Researcher: How does a nanobody grip a surface where small hydrophobic side chains lie among charged ones? The target is a phosphopantetheine-binding protein from Actinomycetes.

Target sequence: MSVEELARLVAGVWAELLGVEVGVDDDFYGLGGHSLIAVRTAARLRAELGLRVPVRVIMENPTPNALAALLADAVASAAR

Starting nanobody: QVQLVESGGGLVQPGGSLRLSCVASGFTFSLGYVNWFRQAPGKEREFVAGVSGVDSYTYYADSVKGRFTVSRDDAKNTVYLQMNSLKPEDTGVYYCKRWYVEDWSELWGQGTQVTVSS

Predicted starting complex, target first:
């Protein structure tokens, strides 16, 4: 998946969990995100991508674009 | 061992420009994913902008959109942050950072000071 596709996936996950529309540059904390939402995000990323992403990493990459850039590297690394 | 080294900081007047560099050195072929952060005195470190390793996709914090541009030169293992229309609020130490996705460890540079003042 491209970074752009991954950013839309993340934004979609956060939109579902937070109950609001989420743009790919919207800040997780400004949308009402917190550690419990990050835990649910990690579970969804494991289900959708097969990646085990620590909650800390999700909370420290707080826009769909920032997190997606990291996820793209992780997907590429796992495929090797 | 890979190191990240930032450079290009300095003193500049409001409205001015600077270009920061983040150079990877050591035994590596690629920078991959890189983010820029900044920290003003008495404040927490905040995300500024970044670029992916896979697609060279760039992304920005709202406070810098339209003023800052990230780019990369993989031949030089370098990521750049072009900062235009600088404001006093942009003052701080600028860091580049990446995650190692294999074990989720972090790699930070040592930082470069940017001061925007008349």
């Amino acid at each position: 998946m491209s970074v752009e596709e991954l950013a839309r996936l993340v934004a979609g996950v956060w939109a579902e969990l937070l109950g609001v529309e989420v743009g790919v540059d919207d800040d997780f904390y400004g949308l009402g995100g917190h550690s419990l939402i990050a835990v649910r995000t990690a579970a969804r990323l494991r289900a959708e991508l097969g990646l085990r992403v620590p909650v800390r990493v999700i909370m420290e990459n707080p826009t769909p674009n920032a997190l997606a850039a990291l996820l793209a590297d992780a997907v590429a690394s796992a495929a090797r | 061992q890979v190191q990240l080294v930032e450079s290009g900081g300095g003193l500049v007047q409001p409205g001015g420009s600077l270009r920061l560099s983040c150079v990877a050195s050591g035994f590596t072929f690629s920078l991959g994913y890189v983010n820029w952060f900044r920290q003003a005195p008495g404040k927490e470190r905040e995300f500024v902008a970044g670029v992916s390793g896979v697609d060279s996709y760039t992304y920005y914090a709202d406070s810098v959109k339209g003023r800052f541009t990230v780019s990369r030169d993989d031949a030089k293992n370098t990521v750049y942050l072009q900062m235009n229309s600088l404001k006093p609020e942009d003052t701080g130490v600028y860091y580049c950072k990446r995650w190692y996705v294999e074990d989720w460890s972090e790699l930070w540079g040592q930082g470069t000071q940017v001061t925007v003042s008349s």

Modeller: It has to cover the nonpolar patches without burying unpaired charges. All structures and binding outcomes here are computed, and none has been measured. Numbering is sequential along each chain, with no antibody scheme.

At the start, the binder's CDR1 and CDR2 loops lie along the target helix carrying Asn65, Ala69 and Asp73, while CDR3 covers the target's Val57 and Leu70. Each design is compared with the baseline, the best design so far, and every replacement is in the binder.

Researcher: Will the target be bound less tightly after S52D?

Modeller: Yes, far less tightly, by prediction. Ser52 in CDR2 rests against the target's Ala69. The aspartate design has no reliable pose, so I can only infer that a larger, charged group fits poorly beside that methyl.

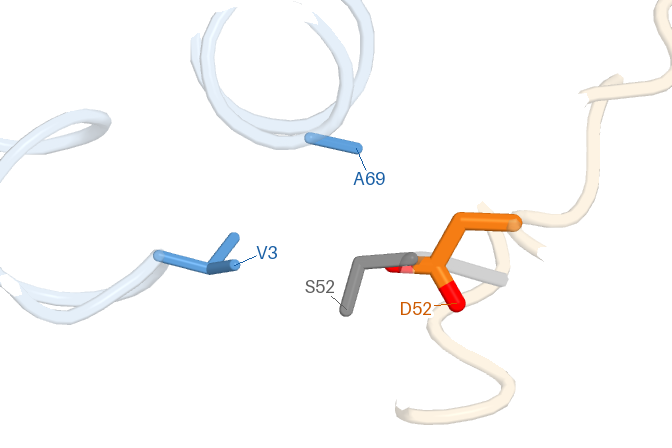
S52D near the target's Val3 and Ala69, with the old side chain gray, the new one orange and target residues blue. Each close-up shows one of several predicted models, with close polar atoms joined by dashes; the text counts only contacts that most of the models share.

Researcher: Would Y59G with E106M be worth keeping?

Modeller: Not especially; predicted binding barely changes. Glycine gives up most of CDR2 Tyr59's contact with the target's Asn65, Ala66 and Ala69. In CDR3, methionine trades a salt bridge to the target's Arg56 for packing and removes a negative charge near its Glu60. The replacements could each be neutral or could cancel.

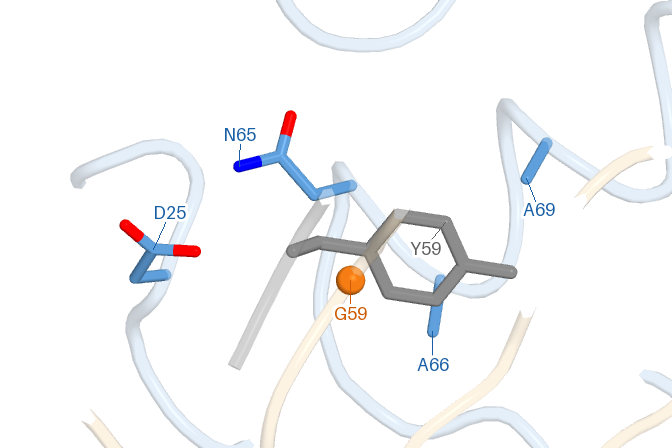
Y59G beside the target's Asn65, Ala66 and Ala69.

Researcher: Y59N would impair recognition of the target. True?

Modeller: Not true; modelled recognition stays steady. Asparagine still meets the target's Asn65 and Ala66 but not Ala69, and the binder's Tyr33 loses its hydrogen bond to the target's Asn61. The ring at 59 appears dispensable.

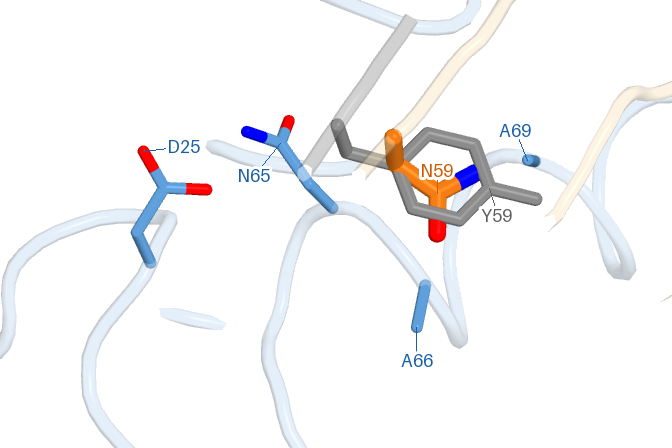
Y59N beside the target's Asn65, Ala66 and Ala69.

Researcher: Does Y57K loosen binding?

Modeller: No, it is predicted to be equally tight. Tyr57 in CDR2 lies against the target's Val3 and Asn65, hydrogen bonding to the latter. Lysine instead forms a salt bridge with the target's Glu4, which may offset the packing lost here and at the binder's Ser52 and Val54.

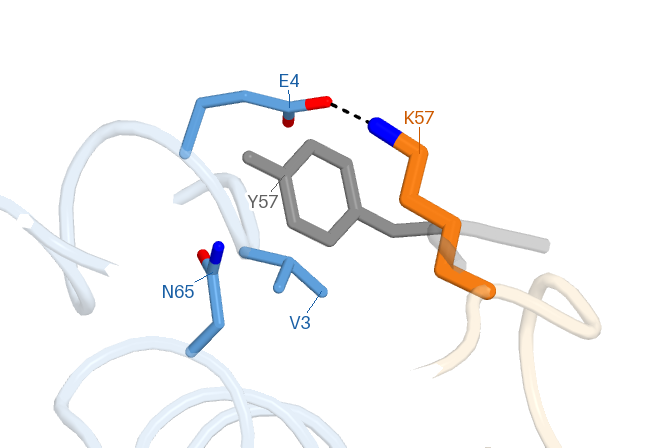
Y57K with the target's Val3, Glu4 and Asn65.

Researcher: Is W104F worth adopting?

Modeller: Not especially; computed binding hardly moves. Phenylalanine at this CDR3 position still covers the target's Val53, Pro54, Val57 and Leu70. Contact with the target's Ala74 goes, as do hydrogen bonds to its Arg52 and Arg56 and one from the binder's Glu102 to the target's Ser77. Nonpolar coverage seems to matter more than those bonds.

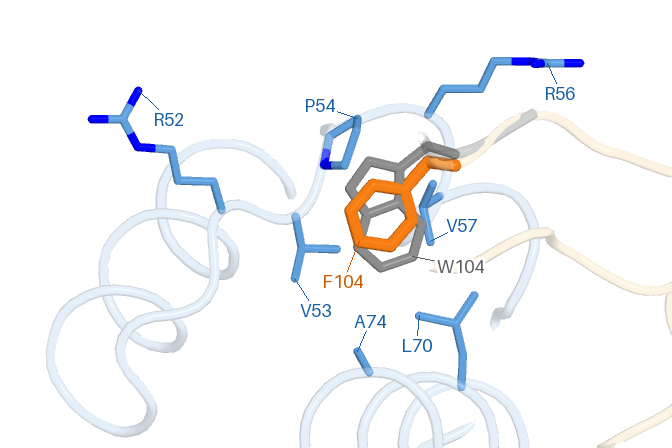
W104F among the target's Val53, Pro54, Val57 and Leu70.

Researcher: Is it true that S52T would impair recognition?

Modeller: True, in the prediction. Threonine keeps the hydroxyl and adds a methyl where serine meets the target's Ala69. Space may be tight there, though no dependable pose is available to show a clash.

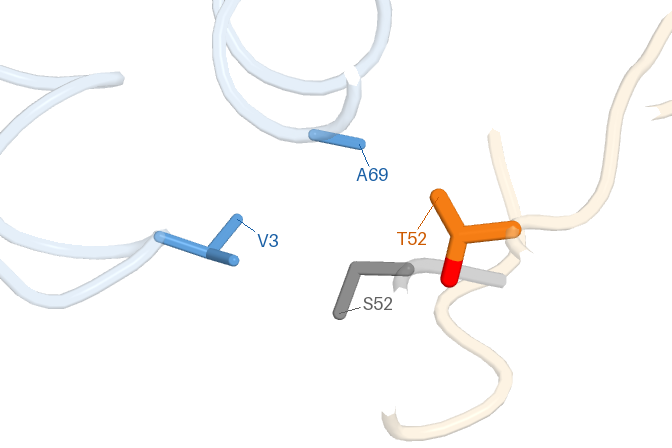
S52T near the target's Val3 and Ala69.

Researcher: Will Y57T with E102S hold the target less tightly?

Modeller: Yes, predicted binding is weaker. Both side chains get shorter, so they may no longer reach the target's Val3 and Asn65 from position 57, or its Ser77 from 102. The new contacts are uncertain, and neither replacement can be singled out.

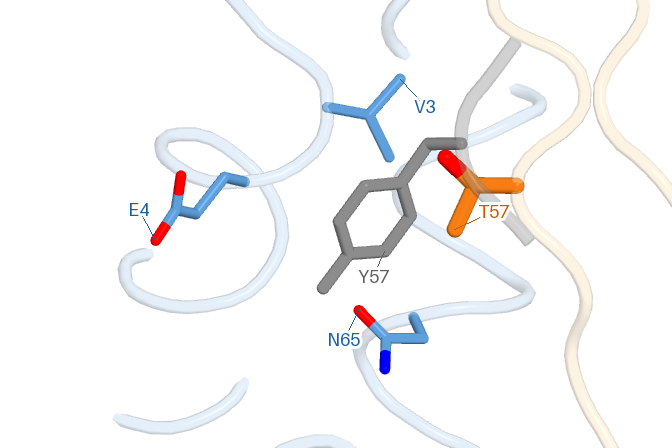
Y57T with the target's Val3, Glu4 and Asn65.

Researcher: Would G32N with G53I be worth keeping?

Modeller: No, modelled binding declines sharply. These glycines, in CDR1 and CDR2, only graze the target's Asp73. Adding side chains could crowd the loops or strain their backbones, but the complex is too uncertain to tell.

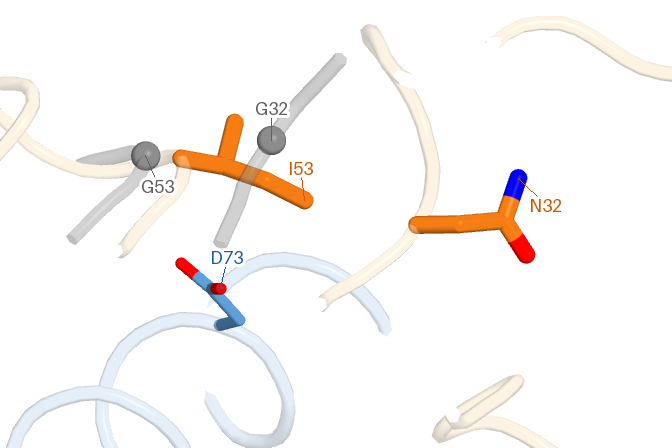
G53I and G32N near the target's Asp73.

Researcher: G32L alone would impair recognition. True?

Modeller: Not true; it is expected to hold steady. Leucine finds no lasting target contact, and the binder's Tyr33 loses a backbone hydrogen bond to the target's Asp73. Position 32 apparently tolerates bulk without profiting from it. The starting design is still the baseline.

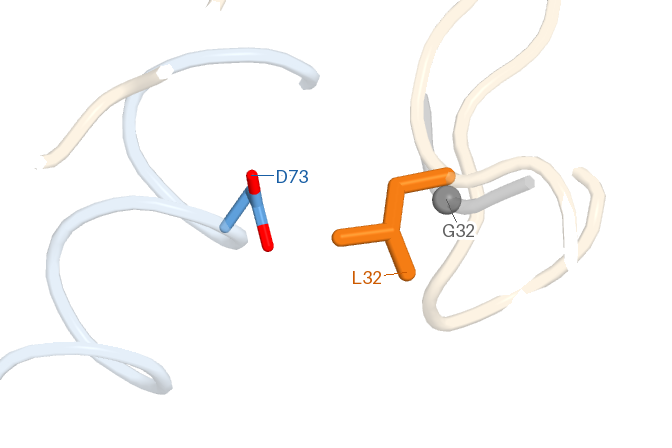
G32L near the target's Asp73.

Researcher: Will the target be bound less tightly after Y33V with Y57F?

Modeller: No, far more tightly in the prediction, and this pair becomes the baseline. Tyr33 in CDR1 touches the target's Ala69 and Leu70 and hydrogen bonds to its Asn61 and Asp73; valine simply sits against Leu70 and Asp73. The binder's Phe57 keeps the ring on the target's Val3 and Asn65, without the hydrogen bond. Less polar side chains may be cheaper to bury here. Still, some packing elsewhere is lost, so the contacts don't readily explain the gain, and neither replacement can take sole credit.

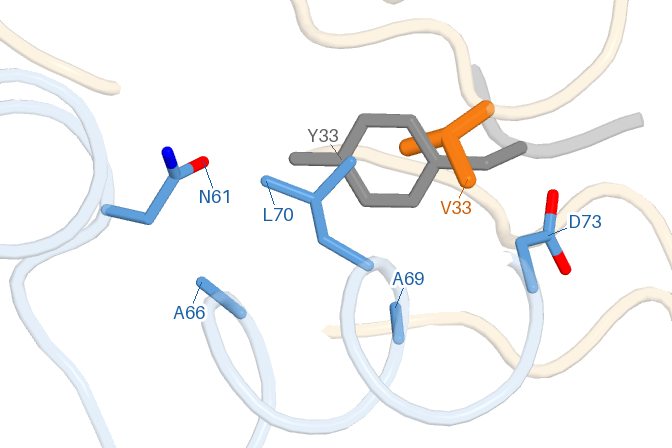
Y33V among the target's Asn61, Ala69, Leu70 and Asp73.

Researcher: Is D55E worth adding to that?

Modeller: Not especially; predicted binding is much the same. The longer CDR2 side chain settles against the target's Val3, which aspartate only brushes, but that contact seems to be worth little.

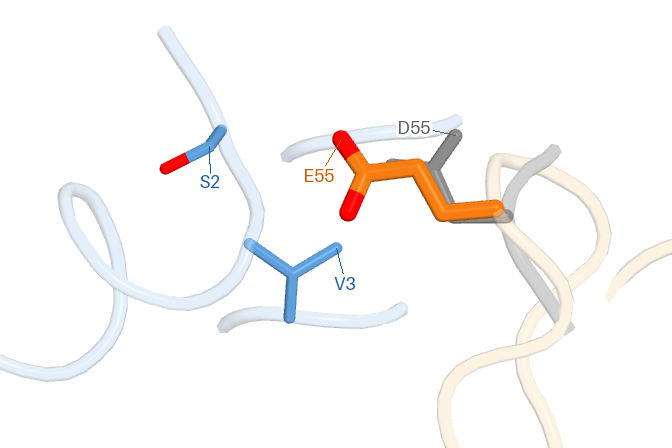
D55E beside the target's Ser2 and Val3.

Researcher: W99K with W104L would impair recognition. True?

Modeller: True, and severely, by prediction. The binder's Trp99 covers the target's Val57, Glu60, Asn61 and Leu70, while Trp104 covers the neighbouring patch. Without them no trustworthy pose emerges. Since phenylalanine is tolerated at 104 in the starting design, I infer that CDR3 needs broad aromatic surfaces, though the two losses can't be separated.

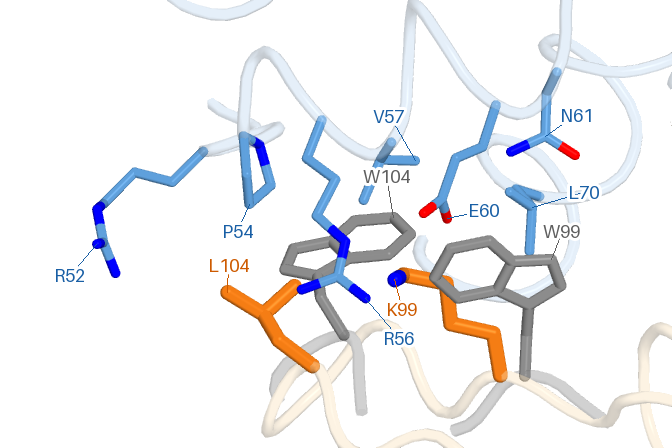
W104L and W99K among the target's Pro54, Val57, Glu60 and Leu70.

Researcher: Does V101T weaken the hold?

Modeller: No, the computed hold is equally tight. Threonine, shaped like valine, keeps this CDR3 position against the target's Asp73 and Ala74, reaches Leu70 and hydrogen bonds to Asp73. Meanwhile the binder's Val54 loses its backbone hydrogen bond to that aspartate, perhaps evening the balance.

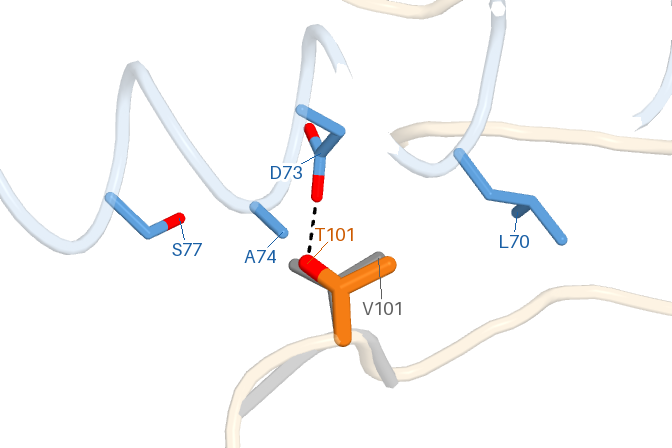
V101T with the target's Leu70, Asp73 and Ala74.

Researcher: Would V34T with D55E earn a place?

Modeller: Not especially; predicted binding barely shifts. Position 34 in CDR1 makes no stable target contact with either side chain, and glutamate again meets the target's Val3. Neither is carried forward.

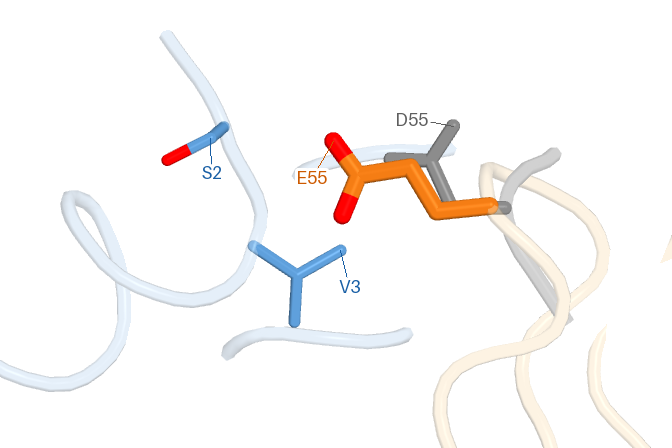
D55E beside the target's Ser2 and Val3.

Researcher: Is it true that V54A with Y59E would impair recognition?

Modeller: True, modelled recognition suffers. Alanine gives up Val54's packing and backbone hydrogen bond with the target's Asp73. Glutamate loses Tyr59's helix contacts and brings a negative charge near the target's Asp25. Because asparagine is tolerated at 59, repulsion or the loss at 54 is a likelier cause than the missing ring.

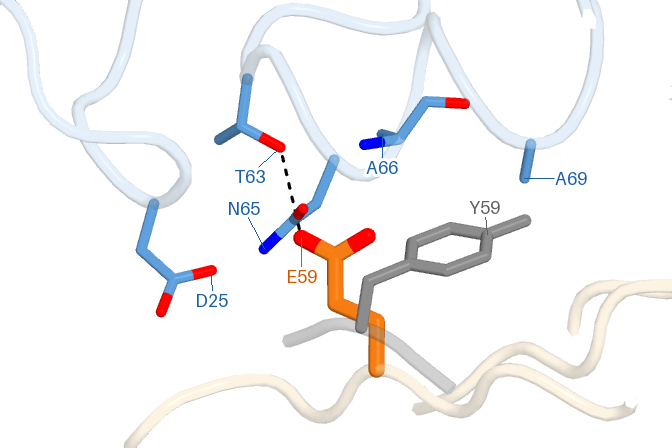
Y59E with the target's Asp25, Asn65, Ala66 and Ala69.

Researcher: Will binding be less tight after G53Y with V101K?

Modeller: Yes, that is the prediction. Tyrosine, like glycine, only skims the target's Asp73. Lysine leaves the target's Ala74 but gains a salt bridge to its Asp73 and a hydrogen bond to its Ser77. Those favorable-looking bonds don't explain the decline; accommodating two large side chains may cost more than they return.

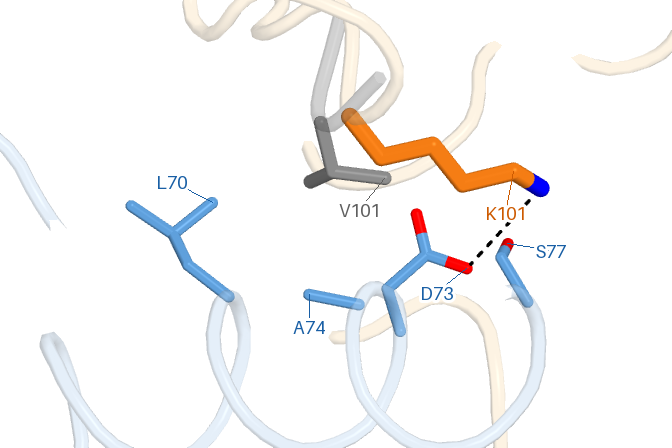
V101K with the target's Asp73, Ala74 and Ser77.

Researcher: If G53K were adopted, would it be worth keeping?

Modeller: Yes, predicted binding improves, and it joins the baseline. Lysine lies against the target's Asp73, which glycine hardly reaches. The binder's Val33 gains contact with the target's Ala69, and Val54 with the target's Val3 and Ala72, while framework Phe47 loses its contacts. A flexible, positive chain may suit the nearby acid better than isoleucine or tyrosine, although no salt bridge is modelled and those two appear only in paired replacements.

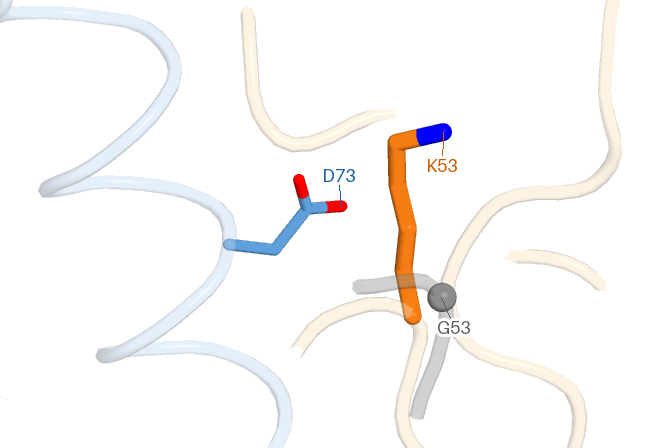
G53K beside the target's Asp73.

Researcher: E106H would impair recognition. True?

Modeller: Not true; recognition is predicted to improve, so the baseline takes this too. By now the binder's Glu106 has no salt bridge to the target's Arg56 but still sits near its Glu60. Histidine makes only glancing contact there, suggesting relief of repulsion. Methionine also removes the charge, but in a design that gives up the salt bridge and Tyr59 as well.

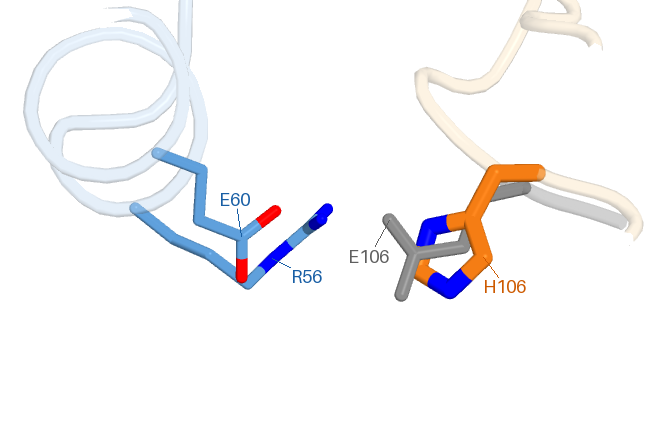
E106H near the target's Arg56 and Glu60.

Researcher: Will the target be bound less tightly after S52Y?

Modeller: Yes, less tightly in the model. Tyrosine extends beyond the target's Ala69 to its Ala72 and Asp73. However, the binder's Val54 loses the target's Val3 and Ala72, and the binder's Asp55 loses a hydrogen bond to the backbone of that Val3. The ring may win its contacts by displacing its neighbours.

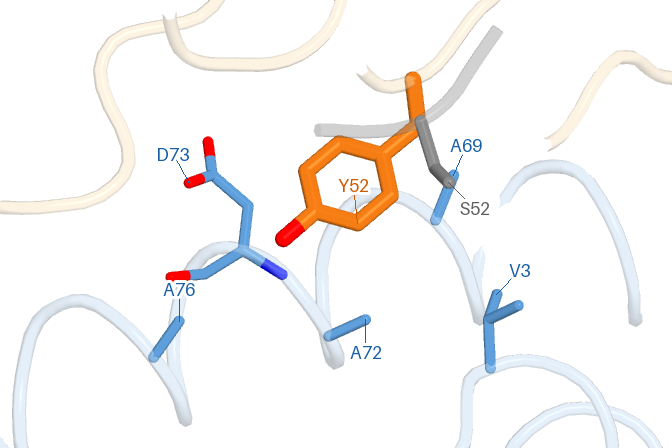
S52Y among the target's Val3, Ala69, Ala72 and Asp73.

Researcher: Which design is best overall?

Modeller: The one carrying Y33V, G53K, Y57F and E106H. It is predicted to bind far better than the start, with a confidently modelled interface.

Final sequence: QVQLVESGGGLVQPGGSLRLSCVASGFTFSLGVVNWFRQAPGKEREFVAGVSKVDSFTYYADSVKGRFTVSRDDAKNTVYLQMNSLKPEDTGVYYCKRWYVEDWSHLWGQGTQVTVSS

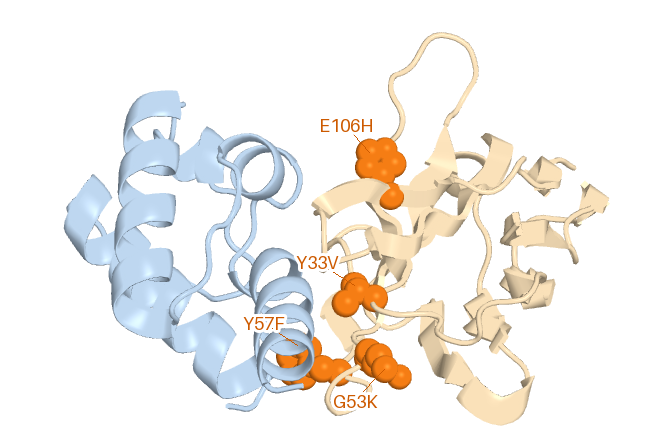
The whole final complex, with the target pale blue, the binder pale orange and side chains that differ from the start as orange spheres.

Researcher: So what does this target want from a binder?

Modeller: The predictions favor a largely nonpolar core. Aromatic side chains at binder positions 99 and 104 cover the patch around the target's Val57, with compact valine or threonine at 101. Valine at 33 and phenylalanine at 57 are favored as a pair, the first against the target's Ala69 and Leu70, the second against its Val3 and Asn65. Around that core, they favor small serine at 52, lysine at 53 beside the target's Asp73, and histidine over glutamate at 106.

They argue against enlarging 52, removing both CDR3 aromatics at once, and probably against placing acids near the target's Glu60 or Asp25. An added hydrogen bond or salt bridge does not by itself promise tighter predicted binding.